A proline at the start of a helix near the C terminus stood out in the binding site of the target, a PIN-family toxin component of a toxin-antitoxin system from Pseudomonadota. The starting design was a helical minibinder of 87 residues.

Target sequence: MRIVVDTNVFVSAALKDKSLPSIALHLTTQRAVLLKSVATEKQLLEVIARPYLASLIAAATSDWFKQLMAKAELVSITEKIAACRDTTDDKFLELAVNGHADFILTGDADLLVLNPFRGIPIVAPATFVQGASR

Starting binder sequence: NSIIDRLEELIEAMTIEQIEEMIKELNAILRAAKRRLRELEDLGEVSESTEEAIERIRDLIDITKILIFYFDFGLGIKQIAEAEENQ

This is the structural model for those sequences.
Amino acid sequence: MRIVVDTNVFVSAALKDKSLPSIALHLTTQRAVLLKSVATEKQLLEVIARPYLASLIAAATSDWFKQLMAKAELVSITEKIAACRDTTDDKFLELAVNGHADFILTGDADLLVLNPFRGIPIVAPATFVQGASR
Amino acid sequence: NSIIDRLEELIEAMTIEQIEEMIKELNAILRAAKRRLRELEDLGEVSESTEEAIERIRDLIDITKILIFYFDFGLGIKQIAEAEENQ
């Protein structure tokens, strides 16, 4: 199973070990291949470097997070996509299409409104949690 | 992180309807913040006050997305709990 997650899934998981997002991401990555692109990884690194977030992220969580990103599959983007109202979100659609993702996990309504995108489900965290319980 | 602990405690105390309304409100804030960011970037000005405003809006966008994620996860957990109670 091949998955794309919104940048803020990673950030939310990094803020607190054993939080709901951290547990969900940990369980998902044991059973699935996490996808990344140059663009999504760059955005993530820029966000976690912001001073207010950097002060909140614990060093131990940072090590686990680095190992997770090292295991993620880097996908080359050959087909560009322009579909989102917020064009900065197009990179997640590009990653999903070029990487043959099984779904996209996001809480962002600008992405969720496009569900399904070329047959790829775009799921909210609540839907993901309910599916994971079954 | 005690802030996240307080957030999770708040969500646990809320009803499904209260969580759904909070998510709706947070998405409205997110849409407004994204629109304002585009307006500031479209000005093309590189003034200190414009750059400071852009930075604050980006922080608001990031924080709002984090809140939406925690509330949405909490919603899913409460929906599971209610389904189990109804058997």
């Amino acid at each position: 199973m091949r998955i794309v997650v919104d940048t803020n899934v990673f950030v939310s998981a990094a803020l607190k070990d054993k939080s709901l997002p951290s547990i969900a991401l940990h369980l998902t990555t044991q059973r699935a291949v996490l996808l990344k692109s140059v663009a999504t990884e760059k955005q993530l690194l820029e966000v976690i470097a912001r001073p207010y977030l950097a002060s909140l992220i614990a060093a131990a969580t940072s090590d686990w997070f680095k190992q997770l990103m090292a295991k993620a599959e880097l996908v080359s983007i050959t087909e560009k996509i322009a579909a989102c109202r917020d064009t900065t979100d197009d990179k997640f659609l590009e990653l999903a299409v070029n990487g043959h993702a099984d779904f996209i996990l996001t809480g962002d309504a600008d992405l969720l409104v496009l569900n399904p995108f070329r047959g790829i489900p775009i799921v909210a965290p609540a839907t993901f949690v309910q599916g994971a319980s079954r | 992180n005690s802030i996240i602990d307080r957030l999770e405690e708040l969500i646990e105390a809320m009803t499904i309807e209260q969580i759904e309304e909070m998510i709706k409100e947070l998405n409205a804030i997110l849409r407004a913040a994204k629109r304002r960011l585009r307006e500031l970037e479209d000005l093309g000005e590189v003034s200190e006050s414009t750059e400071e405003a852009i930075e604050r809006i980006r922080d608001l966008i990031d924080i709002t997305k984090i809140l939406i994620f925690y509330f949405d996860f909490g919603l899913g957990i409460k929906q599971i709990a209610e389904a189990e109670e109804n058997q």

The structures and effects reported here came from a structural model and are plausible predictions, not measurements. Each variant was built on and compared with the reference, the best design up to that point. All substitutions were in the binder, whose third helix lay along target P125 and its nonpolar neighbours.

F69Y, in the third helix, gave a poorer predicted binder. F69 had rested against target V9 and P125, and the variant could not be placed reliably. The added hydroxyl was probably hard to accommodate in these nonpolar surroundings.

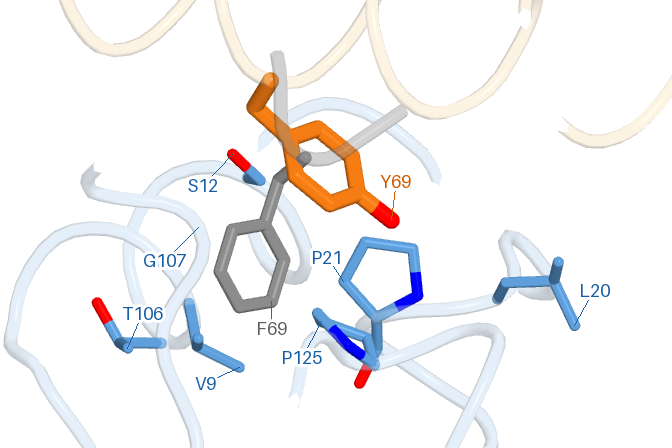
F69Y near target V9, S12, P21 and P125, with the old side chain in gray, the new one in orange and target residues in blue. The close-ups each come from a single predicted structure, whose polar contacts are dashed; the text follows the consensus of the predictions, so the two can differ.

R58Q+D59L+F69Q+Y70D was predicted to bind far more weakly, and its pose was uncertain. The original third-helix residues had met target R50, Y52, V9, P125, S12 and P21. Replacing the aromatic rings at 69 and 70 with polar groups was a plausible cause, although no substitution was isolated.

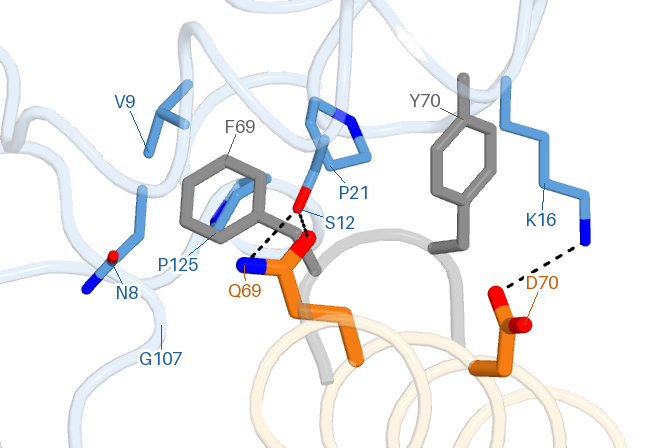
F69Q and Y70D near target V9, S12, P21 and P125.

R58N left predicted affinity essentially unchanged. Asparagine still touched target R50 and removed a pairing of like charges, but gave up a backbone hydrogen bond, while binder K65 lost its salt bridge to target D108. These changes may have offset one another, and the starting design remained the reference.

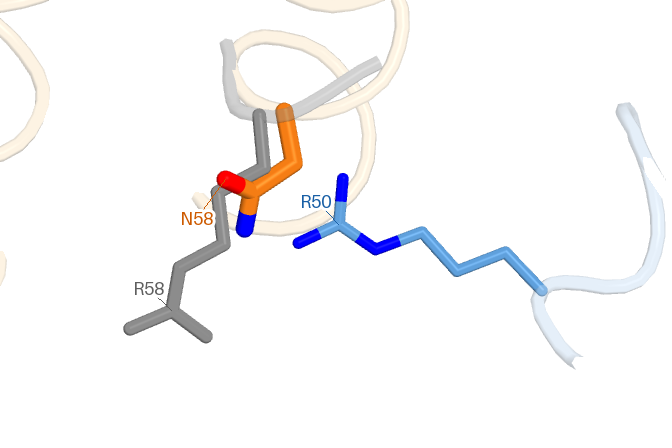
R58N beside target R50.

K65E+D72E underperformed in silico and yielded no dependable pose. K65 had touched target N8 and paired with D108, and binder D72 had met target P125 and the A126 backbone. Since the K65 bridge had been lost without net cost in the previous variant, repulsion from an added acid or crowding at 72 seemed likelier explanations.

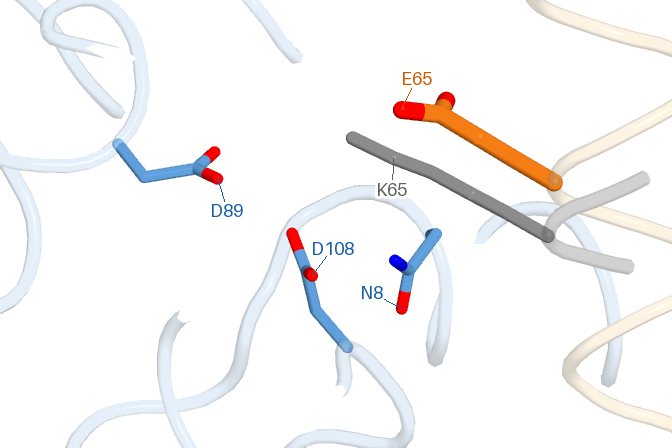
K65E near target N8, D89 and D108.

With D62E, predicted affinity increased, and the variant became the reference. The longer acid stayed against target V47 but released its salt bridge to R50. Binder E55 instead formed a salt bridge and a backbone hydrogen bond with that arginine, suggesting that the benefit came from a local rearrangement.

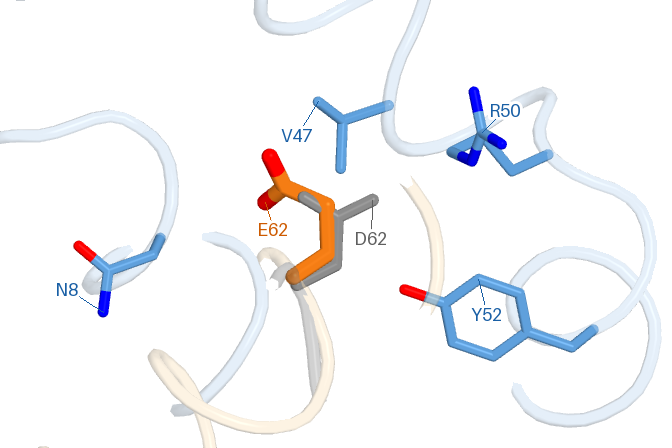
D62E near target N8, V47, R50 and Y52.

K34M+D59W+E62V+I63W was a much poorer predicted binder, with no trustworthy placement. K34, in the second helix, had formed salt bridges with target D86, D89, D108 and D110, which methionine could not do. The other substitutions removed acids and added bulk near target V47, R50 and Y52, so the loss could not be assigned to one position.

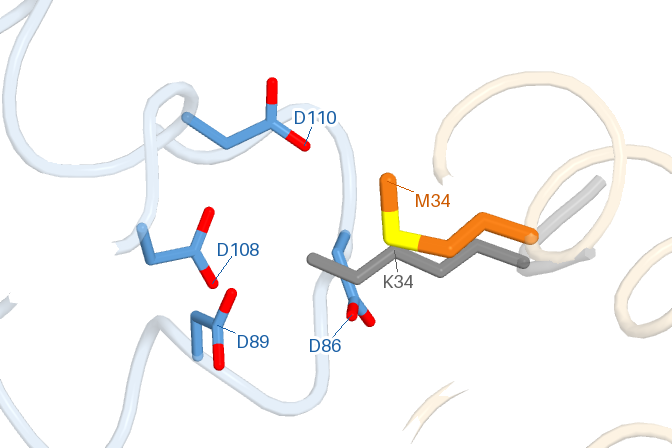
K34M amid target D86, D89, D108 and D110.

R35D was predicted to bind more tightly and was carried forward. R35, in the second helix, had made no consistent target contact, whereas aspartate formed a salt bridge with target R85. The reversal probably relieved a positive region that also held binder R31. Binder N27 also gained a hydrogen bond to the target A109 backbone.

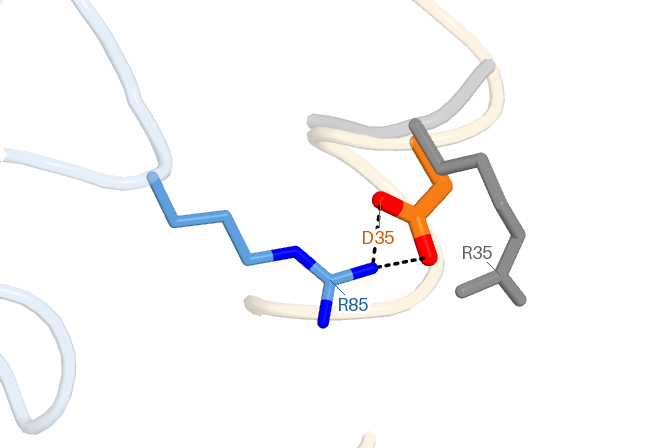
R35D beside target R85.

N27Q+R58K+Q79L+I80V outperformed the reference in silico and replaced it. Q27, longer than asparagine, kept the backbone hydrogen bond to target A109 and reached the backbone of G107 as well. Binder K58 only grazed target R50, as arginine had. At the end of the third helix, L79 traded a hydrogen bond to target Q130 for packing, and V80 added contact with target S133. The individual contributions were not separated.

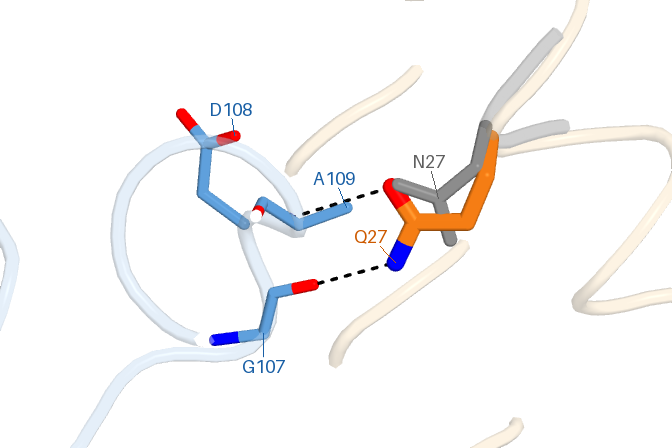
N27Q near target G107, D108 and A109.

L75Y made no appreciable difference to predicted binding and was not kept. Both side chains leaned on target A126 from the third helix, and the larger ring found no further partner.

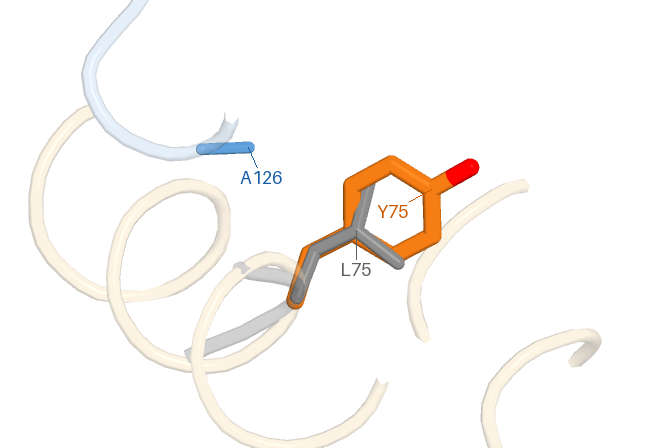
L75Y beside target A126.

D72S was likewise neutral in silico, and the reference stood. Serine preserved the contact with target P125 and the main-chain hydrogen bond to A126, and added a further bond to the A126 backbone. The negative charge thus appeared dispensable.

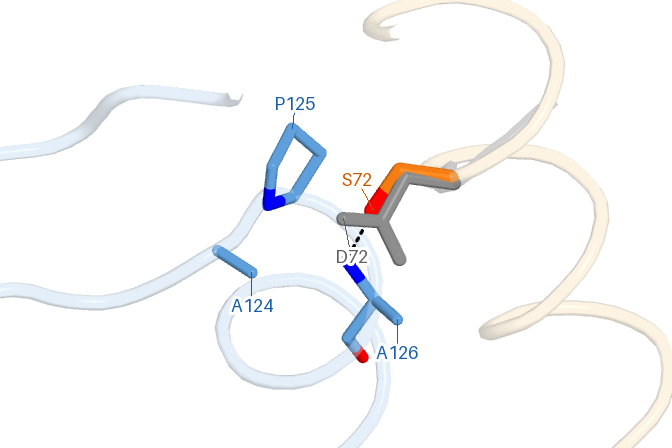
D72S near target A124, P125 and A126.

E62W was predicted to bind about as well as the reference and was set aside. Glutamate had touched only target V47, while tryptophan also reached T7, N8 and Q43. There was evidently room for a large ring, but the contacts did not explain why it brought no gain.

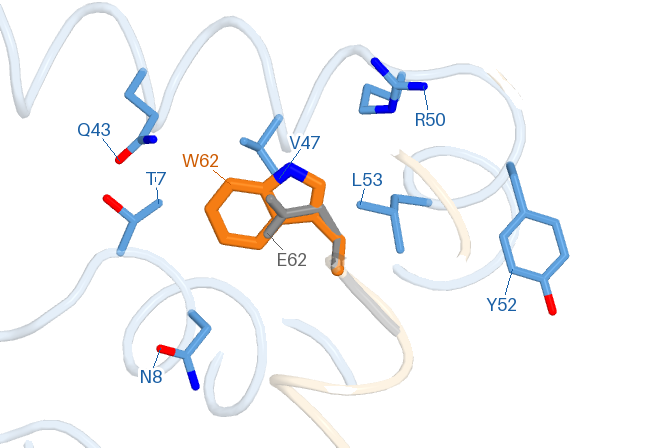
E62W near target T7, N8, Q43 and V47.

With L79F, predicted affinity held steady, and leucine was retained. Phenylalanine lay against target Q130 just as leucine had, consistent with a peripheral position where extra bulk buried little more surface.

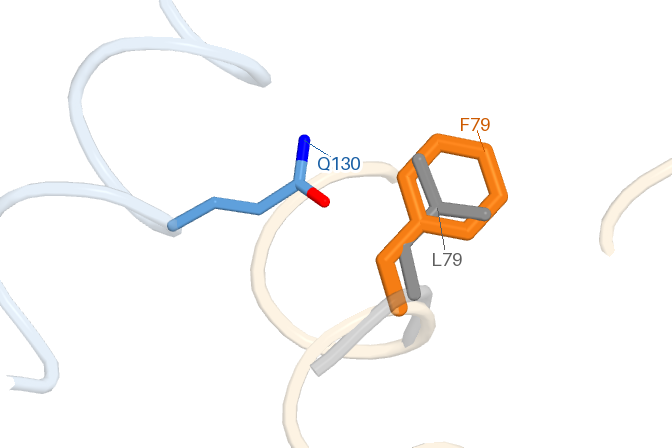
L79F beside target Q130.

I66Y+L79Y was expected to hurt binding. In the middle of the third helix, Y66 kept target L15 but exchanged V11 for S12, while Y79 added target A126 to its Q130 contact. Binder D59 and I77 lost their packing against target Y52 and V129, respectively. The bulkier residues may have shifted the helix, though neither was tested alone.

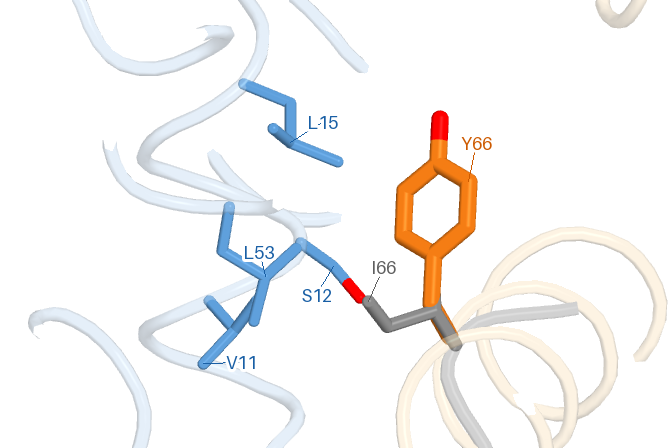
I66Y near target V11, S12, L15 and L53.

Y70W was a better predicted binder and became the reference. Tryptophan kept the hydrogen bond to the target S12 backbone and the packing against S12 and P21, and extended to K16. Binder F69 also gained contact with target A13. The indole probably covered this surface more fully while still supplying a hydrogen-bond donor.

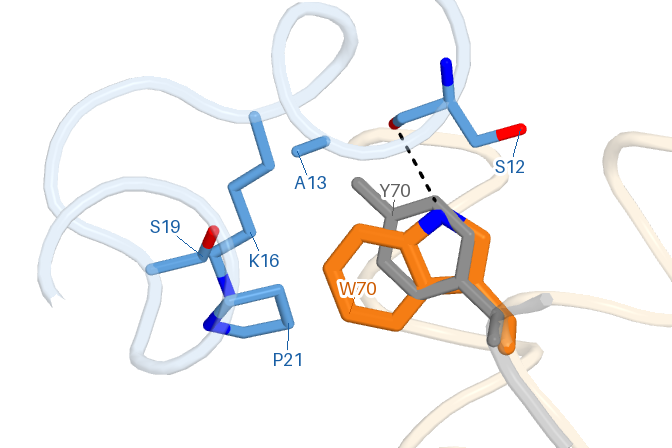
Y70W near target S12, A13, K16 and P21.

With Q27T+F69N+F73M+V80M, predicted affinity decreased sharply. T27 no longer reached target G107 or A109. Binder N69 formed hydrogen bonds to the backbone of target N8 and G107 but lost A13 and P21. Binder M73 gave up target L20 and gained A13, and M80 kept the partners of valine. New polar contacts, including salt bridges from binder K65, apparently did not offset the combined loss of aromatic packing and the Q27 bonds.

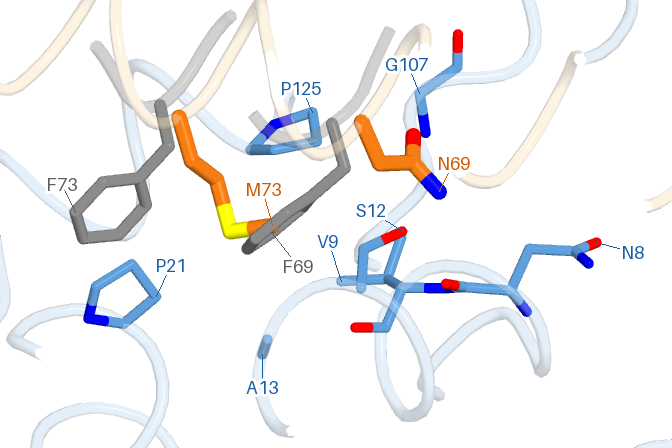
F69N and F73M near target V9, A13, P21 and P125.

D72S+A81L was expected to help binding and was adopted. S72 again touched target P125 and formed hydrogen bonds with the A126 backbone, which aspartate lacked in this reference. Position 81, late in the third helix, had no consistent target contact as either residue. Because D72S alone had been neutral earlier, the gain might have reflected the W70 background, an indirect effect of leucine, or both.

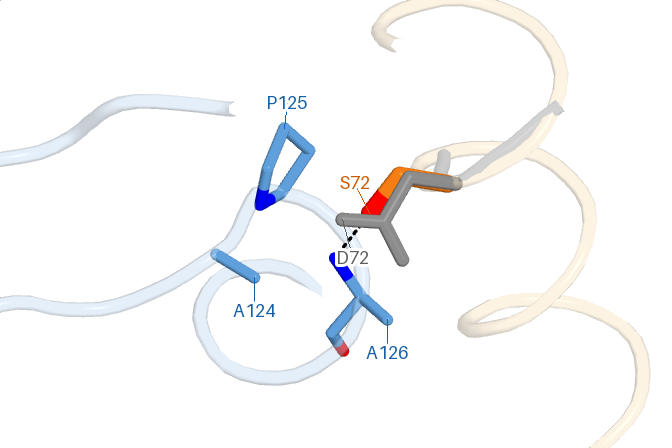
D72S near target A124, P125 and A126.

I4L+R31M+K34Y+F73M was predicted to bind much more weakly and gave no reliable complex. I4, in the first helix, had touched target L15 and K16, and binder F73 had covered target L20, P21, A24 and V129. Binder R31 had paired with target D110, and K34 with the whole aspartate cluster. Losing both positive charges there was a likely cause, though not separable from the other substitutions.

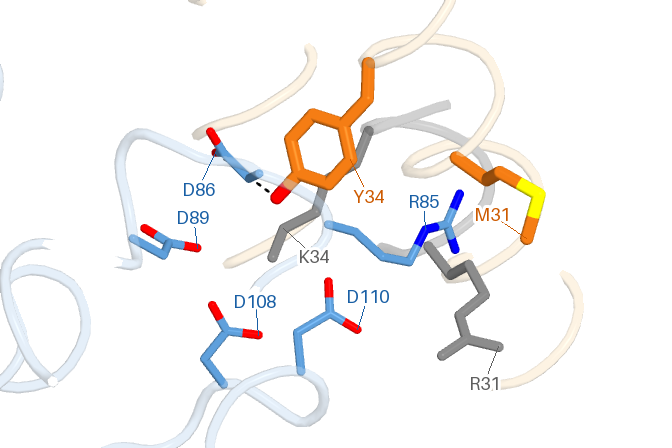
K34Y and R31M near target R85, D86, D89, D108 and D110.

The best design overall was therefore the D72S+A81L variant, carrying N27Q+R35D+R58K+D62E+Y70W+D72S+Q79L+I80V+A81L relative to the start. It was a far better predicted binder than the starting design, with a confidently modelled interface.

Final binder sequence: NSIIDRLEELIEAMTIEQIEEMIKELQAILRAAKDRLRELEDLGEVSESTEEAIERIKDLIEITKILIFWFSFGLGIKLVLEAEENQ

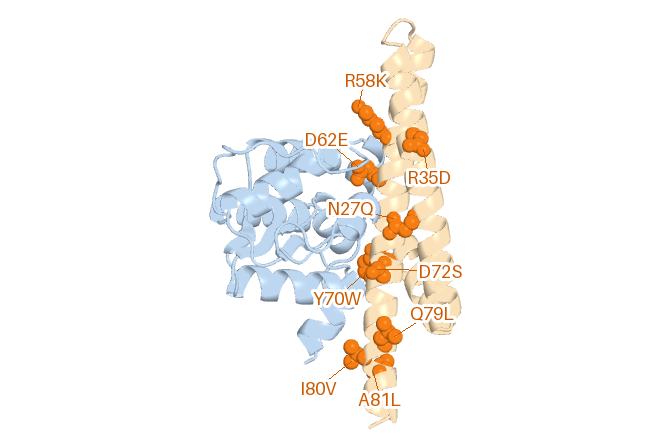
The final complex, with the target in pale blue, the binder in pale orange and side chains that differ from the start as orange spheres.

Taken together, the predictions favored an aromatic centre on the third helix: F69 against target V9, A13 and P125, W70 along target S12, K16 and P21, and F73 over target L20, A24 and V129, with the aliphatic I66 against target L15. Around it they favored matched charges: binder K34 and R31 at the target aspartates, D35 at target R85, E55 and D59 at target R50, and D5 and E8 at target K16. Glutamate was preferred to aspartate at binder position 62, and Q27 and S72 supplied hydrogen bonds to the target backbone.

The predictions argued against polar groups at binder position 69, even the hydroxyl of tyrosine. On the weaker evidence of combined substitutions, they also disfavored removing the charge at 34, reversing it at 65, placing tyrosine at 66 or losing the ring at 70 or 73. Larger rings at 62, 75 and 79 were tolerated singly but brought no predicted benefit.